# Substitutions in a minibinder against an Hpt domain

The target was a Sulfurimonas protein containing a histidine kinase phosphotransfer (Hpt) domain, and its sequence may represent just one domain of that protein.

Target sequence: MPILTPDYSTINHEEMASAIGLKIKHIPILINSFLNETPPILIVLEEGIKDRNYSNIKAHAHAIKGSAGNLRFDEIYEMSKELEFAGSDAKEDFEYEAYLQAIKDAIATISAV

The binder was a 72-residue minibinder with this starting sequence: NAPPRYPGGFTSFQLLMKILRLMVALEPDVDPNGSEEERKEELKRRVVARFAELYGGVQDEVVEEHFDKLAN

The target's site was mostly helical, mixing hydrophobic residues such as L30, F34 and L71 with polar ones such as H26, E37 and N70, and it included a loop carrying L22. All structures and binding outcomes here came from a prediction model, and none was measured experimentally. Each round was compared with the parent sequence, meaning the best design up to that point.

## Round 1: M17T

M17T shortened a methionine in the binder's first helix that lay against target L22, L30 and N70. Predicted binding came out about equal to that of the parent sequence, which was retained. Threonine kept only L30, while binder P3 gained target I41, suggesting that methionine's full reach was dispensable.

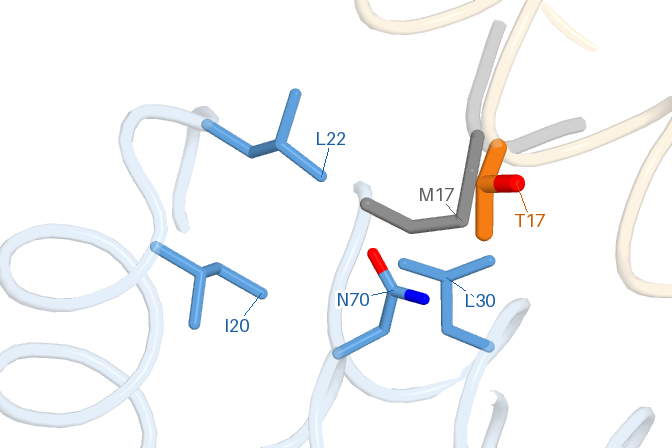
M17T, with the old side chain in gray, the new one in orange, and target I20, L22, L30 and N70 in blue. These views use one predicted model apiece and draw its polar contacts as dashes; only those that persist from model to model count as bonds in the text.

## Round 2: N1Q and L20Q

N1Q altered the binder's first residue, which grazed target A59, and L20Q replaced a first-helix leucine resting on target L22, H26 and L30. The complex was predicted to be far looser, and the pair was dropped. No reliable pose emerged. Glutamine may have suited the leucine-rich patch poorly, but its effect was not isolated.

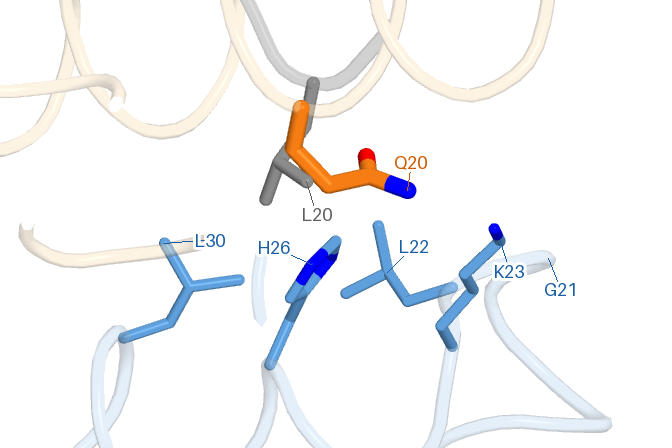
L20Q beside target G21, L22, K23, H26 and L30.

## Round 3: L20N

L20N changed only the leucine touching target L22, H26 and L30. It left a far weaker predicted binder and was discarded. The model could not place the binder with confidence. An amide of roughly leucine's size may have been costly to bury without hydrogen-bond partners.

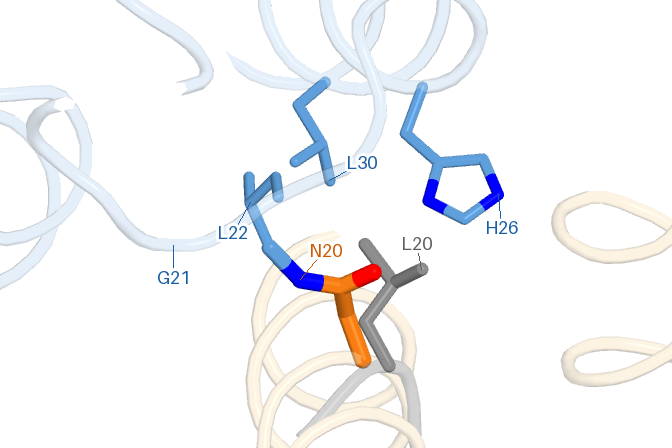
L20N beside target G21, L22, H26 and L30.

## Round 4: S12V and L20K

S12V replaced a first-helix serine that brushed target S33 and E37, while L20K put a charge where leucine met target L22, H26 and L30. The pair was predicted to strongly disfavor complex formation and was not kept. The pose was uncertain. Burying lysine against leucines was a plausible penalty, though valine may have contributed.

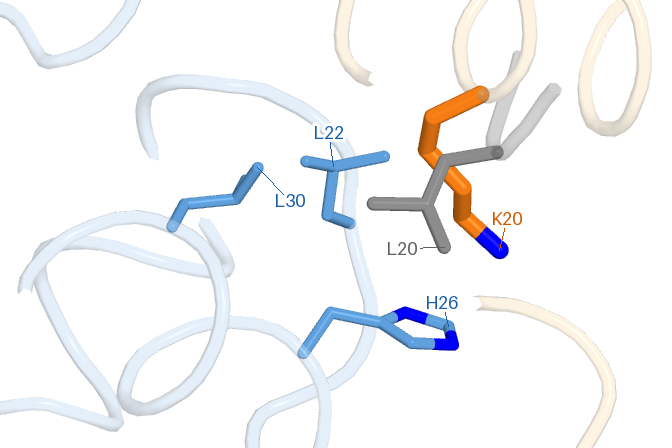
L20K near target L22, H26 and L30.

## Round 5: M17R and L70M

M17R replaced the methionine contacting target L22, L30 and N70, and L70M changed a third-helix leucine lying on target I29. With both introduced, computed affinity fell sharply, so the parent sequence stood. No dependable pose was found. Arginine's charge may have been unwelcome near the target leucines, but neither substitution was tested alone.

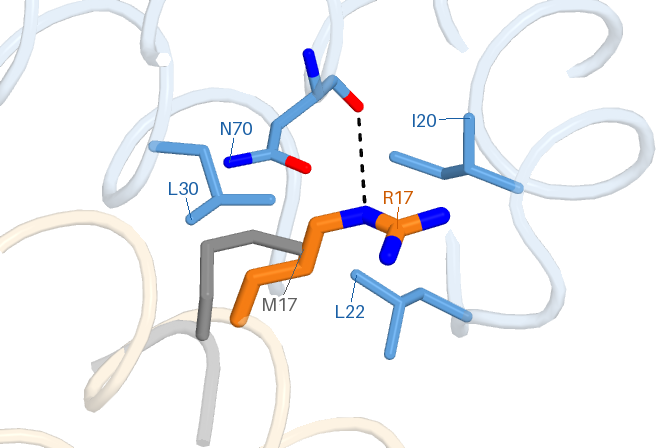
M17R near target I20, L22, L30 and N70.

## Round 6: R5L

R5L removed a charge from a binder loop position with no stable target contact. Engagement was predicted to be preserved, and the substitution was not adopted. Leucine also stayed unengaged, which probably explained the neutral result, although binder R21 gained a hydrogen bond to target N70.

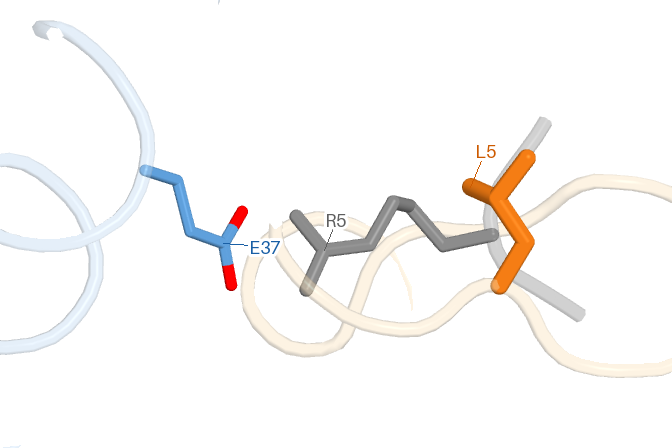
R5L with target E37.

## Round 7: L20I

L20I exchanged the leucine on target L22, H26 and L30 for its isomer. Modelled binding came out about level, leaving the parent sequence in place. Isoleucine touched the same residues, so similar size and hydrophobicity apparently made up for different branching.

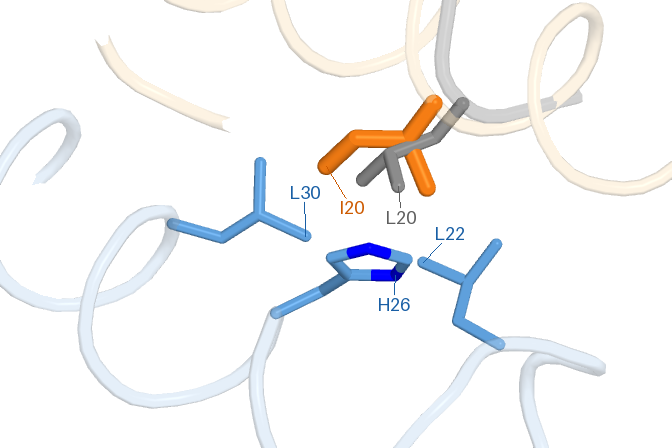
L20I against target L22, H26 and L30.

## Round 8: N72Q

N72Q lengthened the binder's last residue, in a loop without persistent target contact. The complex was predicted to be tighter, and this variant became the parent sequence.

Glutamine made no lasting contact either, but the pose shifted. Binder T11 and R21 gained hydrogen bonds to target E37 and N70, respectively, and binder V24 settled against target L22. These additions may have helped, though the contacts did not explain how the terminus produced them.

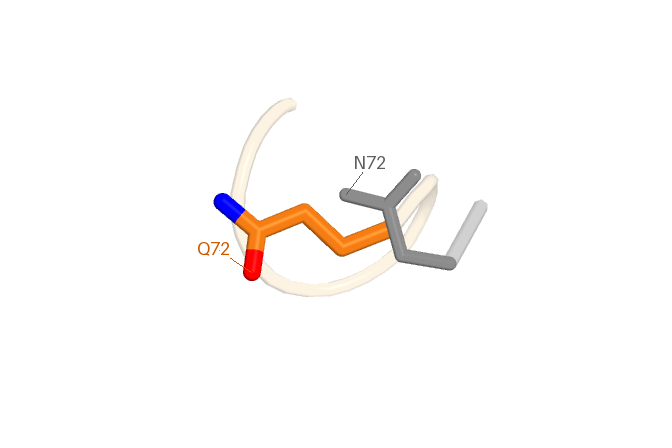
N72Q, with no target residue close enough to be drawn.

## Round 9: R21P

R21P replaced the first-helix arginine that hydrogen-bonded to target N70. It left a much weaker binder in the prediction and was rejected. Proline found no steady partner, and binder M17 lost target L22, although binder L16 gained target L30. Proline lacks a backbone NH, so it probably disturbed the helix as well as removing the bond to the target.

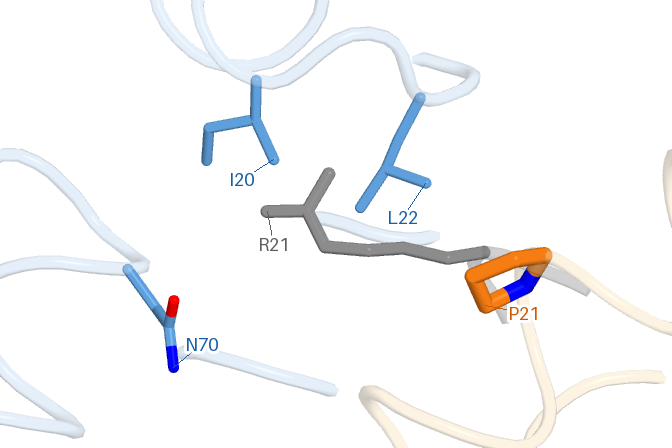
R21P near target I20, L22 and N70.

## Round 10: F13A and L16K

F13A removed a first-helix ring nestled among target L30, S33, F34, S67, N70 and L71. L16K replaced a nearby leucine that skimmed target I29, L30 and S33. In the model, the pair heavily disfavored complex formation and was set aside.

Alanine kept only a backbone hydrogen bond to target E37. Lysine hydrogen-bonded to target S33 and formed a salt bridge with E37, but the pose moved and the contacts gained in round 8 disappeared. The new polar bonds apparently could not offset these losses, though the blame could not be divided.

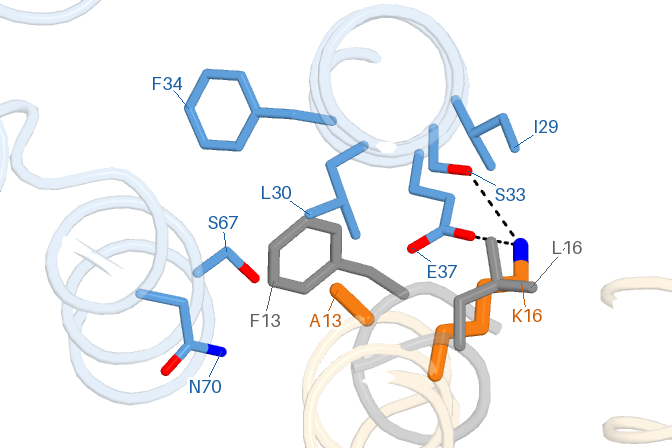
F13A and L16K among target I29, L30, S33, F34, E37, S67 and N70.

## Round 11: R21F

R21F put an aromatic ring in place of the arginine bonded to target N70. Predicted affinity fell, and arginine stayed. Phenylalanine only grazed target I20. Despite gains at binder P3 and L70, binder M17 and V24 lost target L22, and binder E27 lost its salt bridge to target K23. The ring's inability to replace the hydrogen bond may have loosened this region.

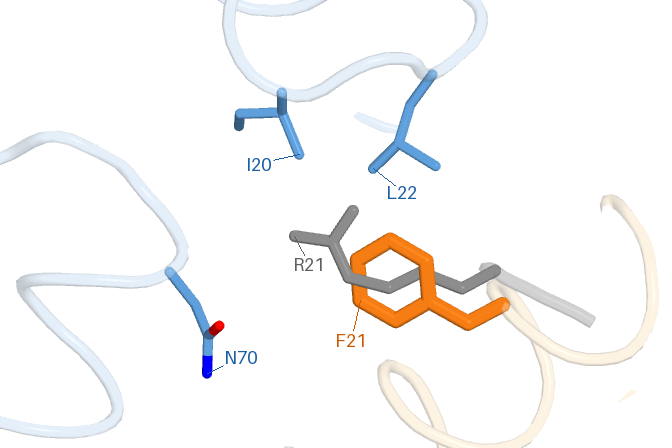
R21F near target I20, L22 and N70.

## Round 12: R21S

R21S exchanged the same arginine, the partner of target N70, for a short polar residue. Engagement was predicted to be impaired, so the parent sequence was unchanged. Serine held no stable contact, and among other rearrangements binder M17 and V24 again lost target L22. The position seemed to need reach as well as polarity.

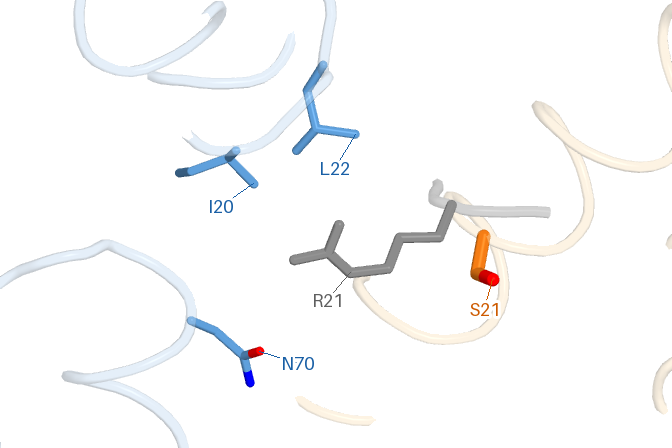
R21S near target I20, L22 and N70.

## Round 13: L20S

L20S placed a small hydroxyl side chain where leucine met target L22, H26 and L30. Predicted binding came out far stronger, and L20S joined N72Q in the parent sequence.

Serine retained target L22 and H26 but not L30. Binder L16 gained target I29 and binder L70 gained target H26, while binder M17 lost target L22. A smaller residue may have let its neighbors settle closer without burying a larger polar group such as asparagine's. The earlier substitutions here lacked N72Q, however, so the background may also have mattered.

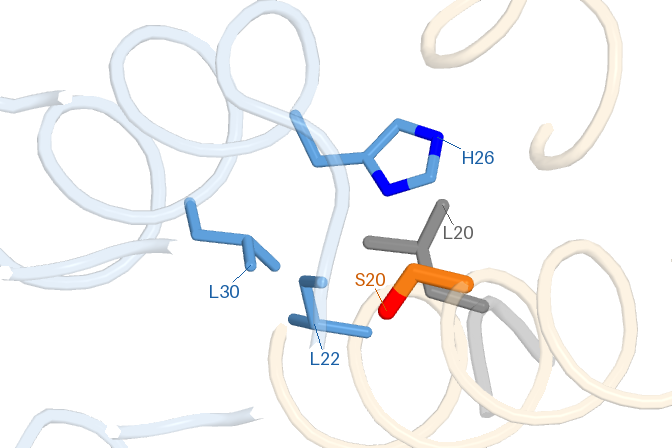
L20S beside target L22, H26 and L30.

## Round 14: S12A

S12A removed the hydroxyl from a first-helix serine that now made a backbone hydrogen bond with target E37. The modelled complex was about as tight as before, and serine was retained. Alanine only brushed target S33 and E37, suggesting that the bond contributed little.

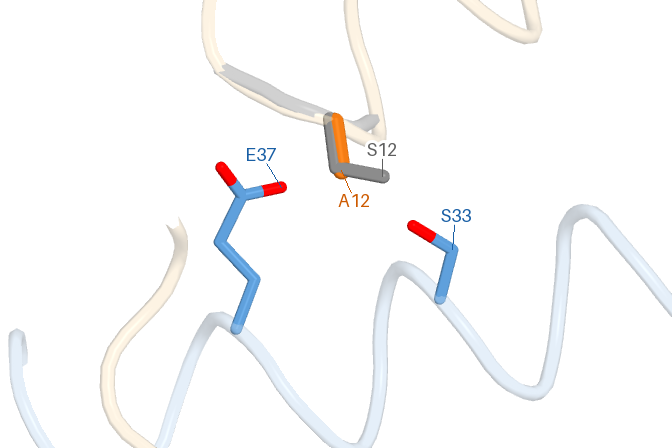
S12A beside target S33 and E37.

## Round 15: A2Y

A2Y enlarged a residue in the binder's opening loop that lightly touched target V44. It left an equally good predicted binder and was not carried forward. Tyrosine leaned on target I41 while binder F13 lost target L30, so gain and loss may have cancelled.

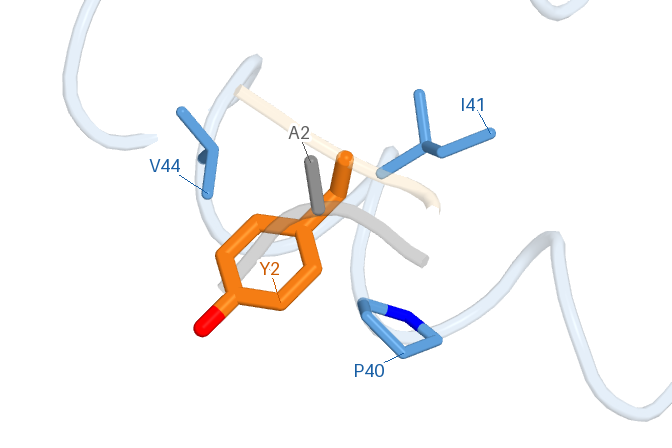
A2Y near target P40, I41 and V44.

## Round 16: F13T and L16V

F13T replaced the ring contacting target L30, S33, F34, S67, N70 and L71, and L16V shortened the leucine on target I29. The pair was computed to strongly disfavor complex formation and was dropped.

Threonine hydrogen-bonded to target S33, E37 and the F34 backbone, but packed only against S67. Valine moved to target L30, and binder R21 lost target N70. As in round 10, added hydrogen bonds seemed a poor exchange for aromatic packing, although the accompanying substitution again prevented a clean attribution.

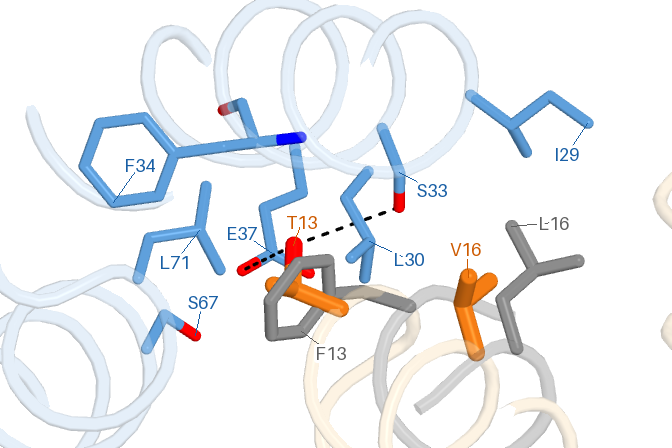
F13T and L16V among target I29, L30, S33, F34, E37, S67 and L71.

## Round 17: P3V and G56P

P3V replaced a loop proline lying on target E37 and I41, and G56P replaced a loop glycine without steady target contact. With both introduced, predicted affinity rose, and both entered the parent sequence.

Valine kept the same partners, the new proline stayed unengaged, and binder A2 gained packing against target P40 and V44. Valine may have let the opening loop lie closer, or proline may have stiffened the fold, but their effects were not separated.

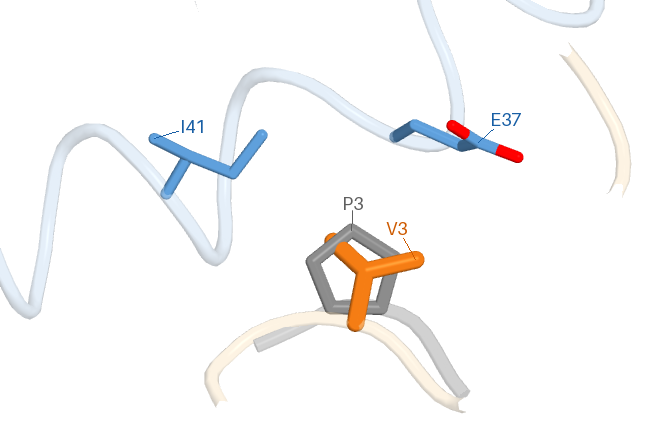
P3V against target E37 and I41.

## Round 18: A2W and F13V

A2W enlarged the alanine on target P40, I41 and V44, while F13V shrank the residue contacting target S33, F34, S67, N70 and L71. Engagement was predicted to be severely impaired, and neither was kept.

Tryptophan found no stable contact, and binder V3 lost target E37 and I41. The new valine retained the ring's partners except N70. Tryptophan may have displaced the loop, valine may have filled the ring's space poorly, or both.

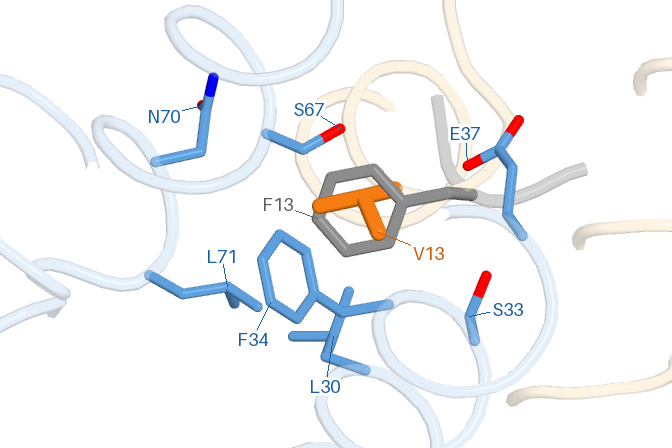
F13V among target L30, S33, F34, E37, S67, N70 and L71.

## The final design and the target's preferences

The best design came from round 17 and carried P3V, L20S, G56P and N72Q. Its predicted binding was far stronger than that of the starting design.

Final sequence: NAVPRYPGGFTSFQLLMKISRLMVALEPDVDPNGSEEERKEELKRRVVARFAELYPGVQDEVVEEHFDKLAQ

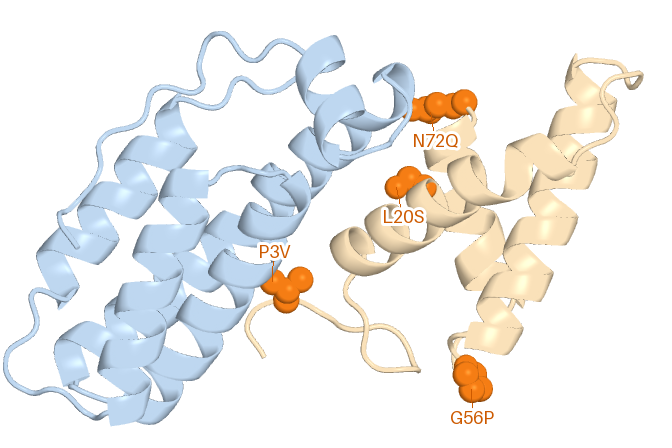
The final complex, with the target in pale blue, the binder in pale orange, and side chains that differ from the start as orange spheres.

The predictions favored an interface built on the binder's first helix: an aromatic F13 against target F34 and L71, a small S20 beside target L22 and H26, and a long hydrogen-bond donor, R21, reaching target N70. Binder L16, M17, V24 and L70 supplied surrounding hydrophobic contacts, while binder T11 and E27 paired with target E37 and K23. Compact residues at binder positions 2 and 3 covered the patch around target I41.

The predictions argued against asparagine at binder position 20 and against proline, phenylalanine or serine at 21. With less certainty, because the substitutions came in pairs, they also disfavored shrinking F13, placing glutamine or lysine at 20, and placing arginine at 17.